User: The target is a DUF427 domain-containing protein: MTLTDKIKSIFKHDIQDSASSSKMSAKAVVNGVVIAETDRYEKVEGNVYFPPESLKSDYFKTTETHTACPWKGLASYYTIDIGDGNPLVDAAWYYPEPKPAASNITGYVAFYKNKVQITA

The starting binder is a nanobody, numbered sequentially: QVQLQESGGGLVQAGGSLRLSCAASGFISDLAQVGWYRQAPGKEREFVAAISSDGSTYYADSVKGRFTISRDNAKNTVYLQMNSLKPEDTAVYYCAASRDNGPDGIDYWGQGTQVTVSS

Predicted starting complex, target first:
Amino acid sequence: MTLTDKIKSIFKHDIQDSASSSKMSAKAVVNGVVIAETDRYEKVEGNVYFPPESLKSDYFKTTETHTACPWKGLASYYTIDIGDGNPLVDAAWYYPEPKPAASNITGYVAFYKNKVQITA
Amino acid sequence: QVQLQESGGGLVQAGGSLRLSCAASGFISDLAQVGWYRQAPGKEREFVAAISSDGSTYYADSVKGRFTISRDNAKNTVYLQMNSLKPEDTAVYYCAASRDNGPDGIDYWGQGTQVTVSS
Repeated sequence: MTLTDKIKSIFKHDIQDSASSSKMSAKAVVNGVVIAETDRYEKVEGNVYFPPESLKSDYFKTTETHTACPWKGLASYYTIDIGDGNPLVDAAWYYPEPKPAASNITGYVAFYKNKVQITA
Repeated sequence: QVQLQESGGGLVQAGGSLRLSCAASGFISDLAQVGWYRQAPGKEREFVAAISSDGSTYYADSVKGRFTISRDNAKNTVYLQMNSLKPEDTAVYYCAASRDNGPDGIDYWGQGTQVTVSS
């Protein structure tokens, strides 16, 4: 084993550890209240899509609003209510049965950025 | 309320470049996102690239490193610079804009401009 091989092995391990430890989580926040947080999310069309299990479910209520996207399918909506007297009607959406091209976001939830603060 | 008009399409050889323009009748600074979608014959319309009001850019994996989206607020225009074009980039390219980042994404569509990449 050459010195060069030893150095490459050490450097490779350090790079992998650093990259793994520096990954940021995604958060959704309303008036200082964290309503969803995850280190596992998808990005589609500039939107951060949160897994359904990352939602703090008490803040989310399903609605009867639906909209159609030609390639993602039919979106369903949540109203967000953090108990401050100002519910955010239809402020989040998800695709329970997306078209095949969007299968990676099945059930994942995205938010209107003018109503919910998103960091990723 | 906003009308979008694409230009810059045409026939180009593989490896070549084109720049698409999208001129808007309203202020693009009032739009949350302006971008490009494309549709090849017999395929679904697919996302290509977008630029948000804060200047953030987003690209489909298939075009990353080859396409660049930009905007000029003074000219009320969004550009798509397409380099290293491939035959599979052949499609009608649509300018698309939204007032928010919603799930159907798009409040306004252009009429489309044809891009044909010959081998």

Advisor: Every structure and effect on binding here is a computational prediction, not a measurement.

User: The first step makes the binder swaps Y58->F and N101->D. Y58 rests on target G46. N101 hydrogen-bonds to target N47 and the backbone of F111 and K113, and lies against Y112 and K113. Does this sacrifice predicted binding strength?

Advisor: Yes, predicted strength falls, so the starting design remains the template for further swaps. No reliable pose emerges. Aspartate lacks asparagine's side-chain hydrogen-bond donor, which may matter, but either swap could be responsible.

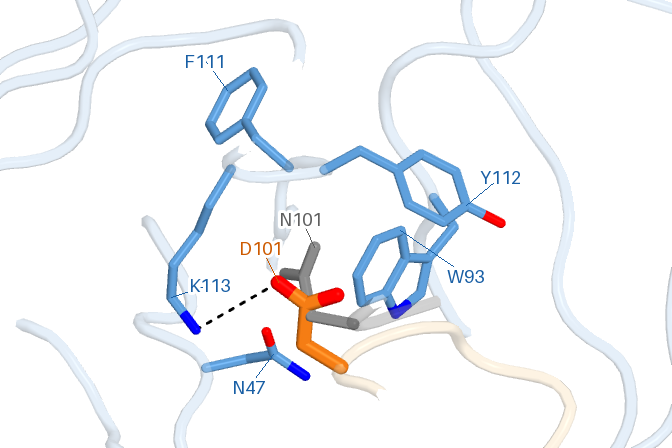
N101->D near target N47 and F111 to K113, with the old side chain gray, the new one orange and target residues blue. In every panel, a dashed line is a polar contact in that particular model; the text goes by what most predictions agree on, which may be fewer bonds.

User: Do Y58->T and N101->L, replacing the same residues, leave predicted affinity intact?

Advisor: No, predicted affinity drops, and the pose is uncertain. Leucine's side chain cannot hydrogen-bond, a plausible cause, though threonine may contribute.

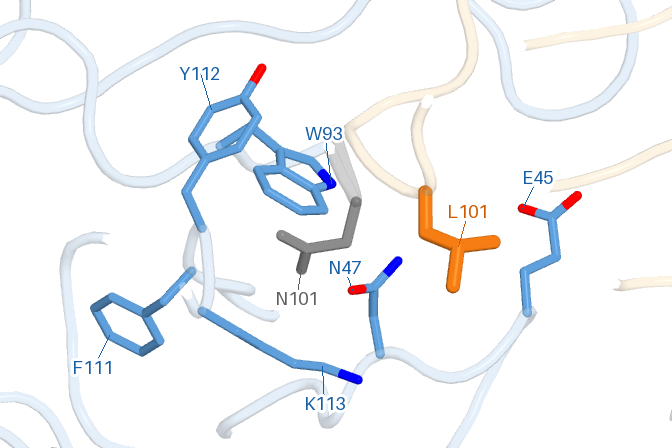
N101->L near target N47, F111, Y112 and K113.

User: Binder S52 and I106 have no stable target contacts. Are S52->Y and I106->F neutral for binding?

Advisor: No, they are predicted to be beneficial, and both enter the template. Y52 lies against target E45 and hydrogen-bonds to it, while F106 finds no lasting partner. The binder shifts: Y37 and F47 leave target E45, F47 meets target P70, Y58 moves from target G46 to W71, and D54 meets target G46. Tyrosine's longer reach may explain the gain, but neither swap is tested alone.

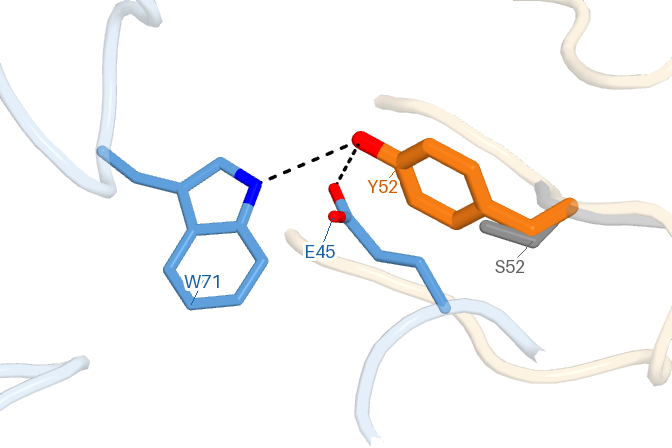
S52->Y near target E45 and W71, with the old binder overlaid on the new pose.

User: Binder Y58 now leans on target W71. Would Y58->D disrupt binding?

Advisor: No, it enhances predicted binding and joins the template. D58 hydrogen-bonds to the backbone of target E45. As the pose moves, binder Y52 gains target G46 but loses its hydrogen bond to E45, and binder D104 hydrogen-bonds to target T67. Binder F47 and D54 release target P70 and G46. A short hydrogen-bond acceptor may suit this loop's backbone better than a bulky ring.

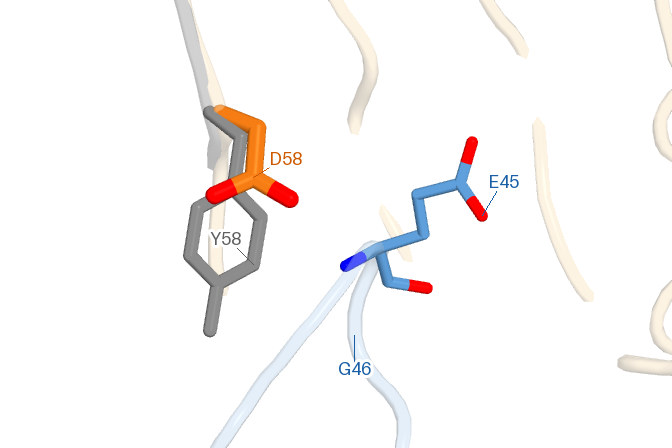
Y58->D near target E45 and G46, with the old binder overlaid on the new pose.

User: Binder P103 sits against target W93. Is the P103->S variant predicted to bind more strongly than the template, or more weakly?

Advisor: Much more weakly, by prediction, with no dependable pose. Proline probably both stiffens the CDR3 loop and offers tryptophan a nonpolar surface, which serine does not.

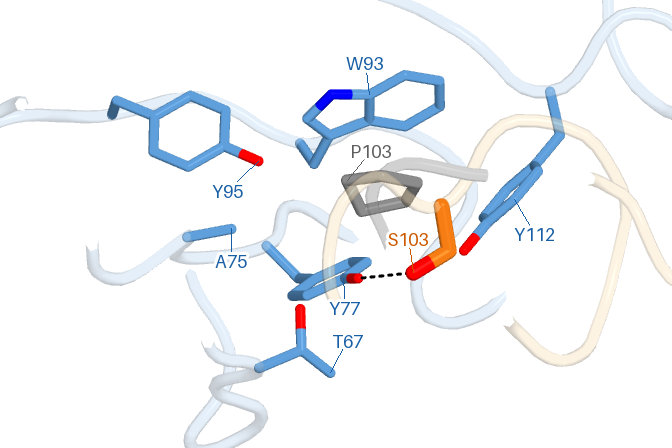
P103->S near target Y77, W93, Y95 and Y112.

User: Binder Y52 covers target E45 and G46. Tell me plainly whether Y52->F helps or harms binding.

Advisor: It harms predicted binding. F52 keeps only target G46. In the shifted pose, binder Y37 and F47 regain target E45 and the binder's P103 backbone bonds to target K72, while binder D104 stops resting on target T67. The hydroxyl seems useful, though it makes no hydrogen bond to the target in the template, so the reason is unclear.

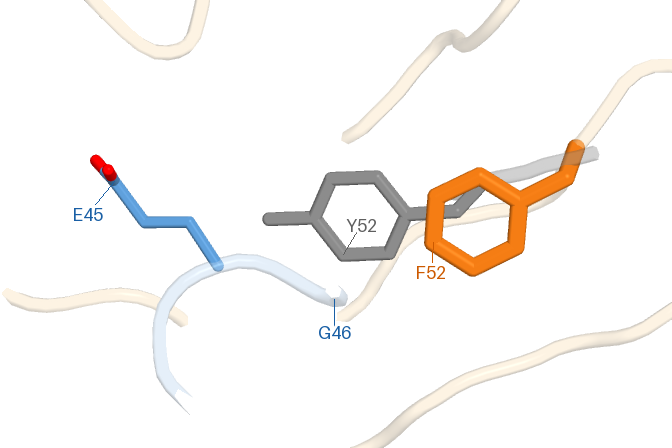
Y52->F near target E45 and G46.

User: Binder Y52 touches target E45 and G46, and D58 bonds to the target's E45 backbone. Does pairing Y52->F with D58->Y sacrifice modelled strength?

Advisor: Yes, modelled strength is lost. F52 touches both target residues, but Y58 only grazes target K43 and G46, and the binder moves, breaking D104's hydrogen bond to target T67. The lost polar contacts may contribute, although Y52->F already hurts alone.

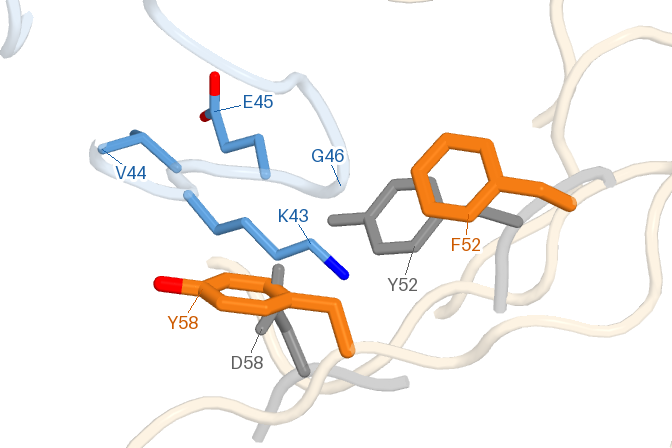
Y52->F and D58->Y near target K43 to G46.

User: Binder D54 just brushes target K43, while D58 holds the target's E45 backbone. Do D54->Q and D58->R leave computed affinity intact?

Advisor: No, computed affinity drops sharply, and no pose is trustworthy. Removing two negative charges and adding a positive one near target K43 could be unfavorable, but the swaps cannot be separated.

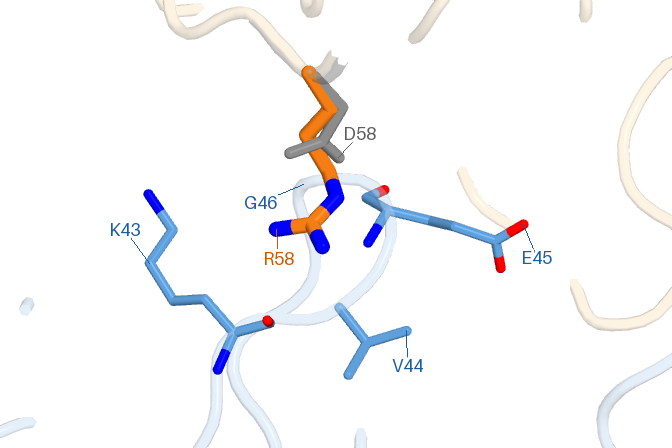
D58->R near target K43 to G46, with the variant overlaid on the template's pose.

User: Binder D100 lies on target Y112, and N101 bonds to target N47, F111 and K113. Is D100->S with N101->S a neutral change?

Advisor: No, it is predicted to be very detrimental, leaving the binder's placement unresolved. Serine may be too short to reproduce N101's hydrogen bonds, though this step isolates neither swap.

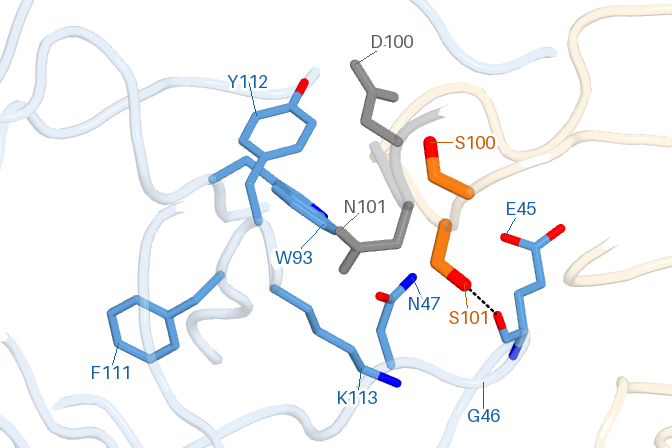
D100->S and N101->S near target N47, F111, Y112 and K113.

User: Would P103->L, replacing the proline against target W93, disrupt binding?

Advisor: Yes, predicted binding is severely disrupted, with no reliable pose. Leucine is nonpolar too, so proline's compact shape or backbone constraint probably matters more than hydrophobicity alone.

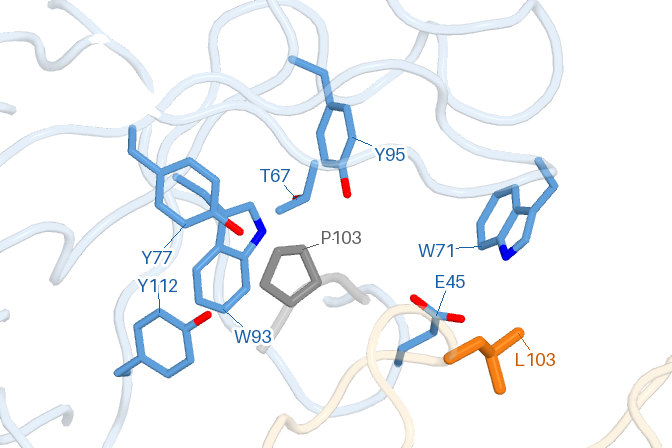
P103->L near target Y77, W93 and Y95, with the variant overlaid on the template's pose.

User: D54->N and N101->D alter the light contact with target K43 and the bonds around target N47. Is a stronger or weaker binder expected?

Advisor: A far weaker one is expected, and its pose is unclear. Both swaps roughly preserve size, which points to charge or hydrogen bonding at either position.

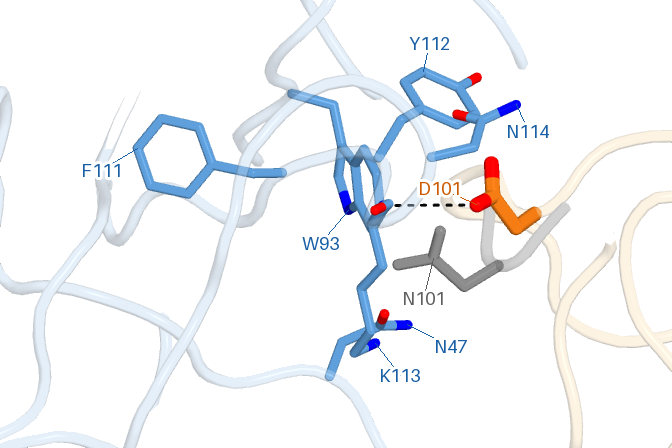
N101->D near target N47 and F111 to N114.

User: Y52->S and D58->Y replace the ring on target E45 and G46 and the aspartate bonded to E45's backbone. Plainly, do they help or harm?

Advisor: They greatly harm predicted binding. S52 has no lasting contact, and Y58 rests on target K43 and G46. The pose shifts, and binder P103 picks up target K72, Y95 and Y112, apparently too little to replace the hold on E45. This variant is the starting design plus I106->F, so that swap alone does not reproduce the template's gains.

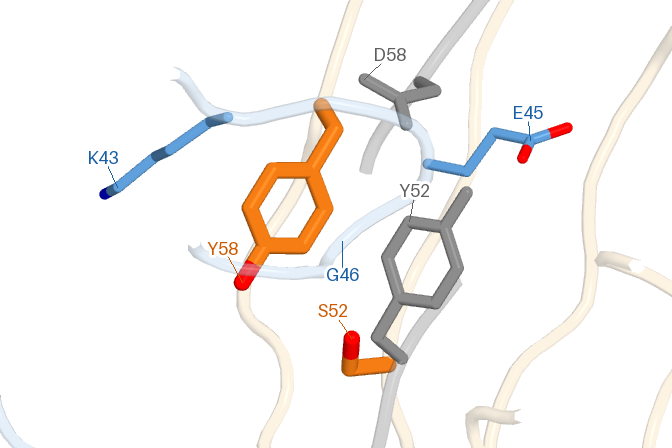
Y52->S and D58->Y near target K43, E45 and G46.

User: Binder Q33 skims target E45, and D100 rests on target Y112. Do Q33->R and D100->S sacrifice predicted strength?

Advisor: No, predicted strength improves, and the template takes both. R33 has no consistent target contact, and S100 only grazes target Y112, so their contacts do not explain the gain.

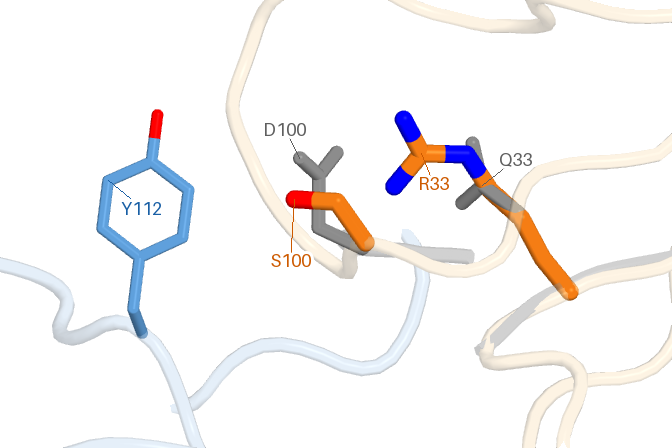
Q33->R and D100->S with target Y112, with the old binder overlaid on the new pose.

User: In this template, binder D54 forms a salt bridge with target K43. Does D54->N leave modelled affinity intact?

Advisor: No, modelled affinity falls steeply, with no credible pose. Asparagine is similar in size but uncharged, so losing the salt bridge is the likely cause.

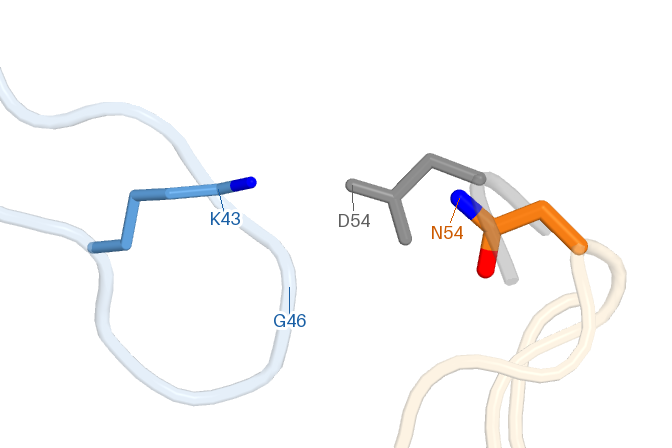
D54->N near target K43 and G46.

User: Binder N101 still bonds to target N47, F111 and K113. Is N101->A neutral?

Advisor: No, it is highly detrimental in the prediction, and the binder cannot be placed reliably. This swap isolates position 101, suggesting that the amide's hydrogen bonds and packing anchor the loop.

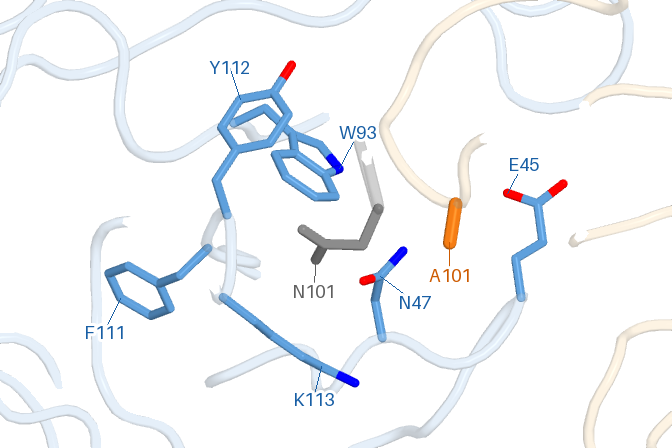
N101->A near target N47, F111, Y112 and K113.

User: Binder P103 still meets target W93. Would P103->L disrupt binding in the current template?

Advisor: Yes, predicted binding is again badly disrupted, with no convincing pose. The apparent need for proline's rigid ring persists alongside R33 and S100.

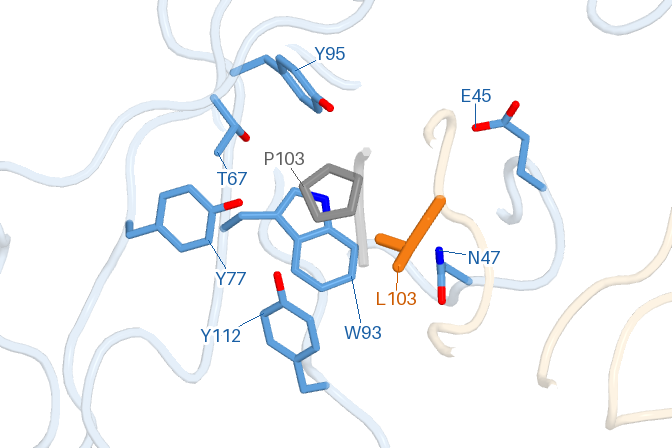
P103->L near target Y77, W93 and Y112, with the variant overlaid on the template's pose.

User: Which design is best overall, and what does this target want?

Advisor: The best carries Q33->R, S52->Y, Y58->D, D100->S and I106->F: QVQLQESGGGLVQAGGSLRLSCAASGFISDLARVGWYRQAPGKEREFVAAIYSDGSTDYADSVKGRFTISRDNAKNTVYLQMNSLKPEDTAVYYCAASRSNGPDGFDYWGQGTQVTVSS

It is predicted to bind far better than the starting design, with moderate confidence in its interface.

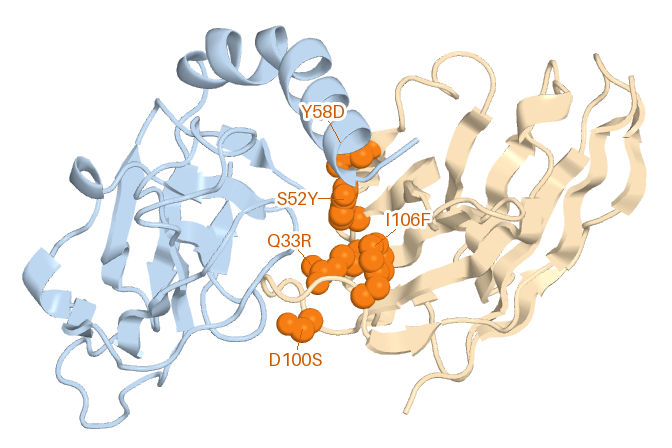
The final complex, with the target pale blue, the binder pale orange and side chains that differ from the start as orange spheres.

The predictions favor two binder patches. In CDR3, they favor asparagine at 101, hydrogen-bonding to target N47 and the F111 and K113 backbone, and proline at 103 against target W93. In CDR2, they favor tyrosine at 52 over target E45 and G46, and a negative charge at 54 facing target K43. Aspartate also outperforms tyrosine at binder position 58, although its hydrogen bond is not among the final contacts. The individual value of binder R33, S100 and F106 is unresolved.

The predictions argue against replacing binder N101 or P103, neutralizing D54, or removing Y52's hydroxyl.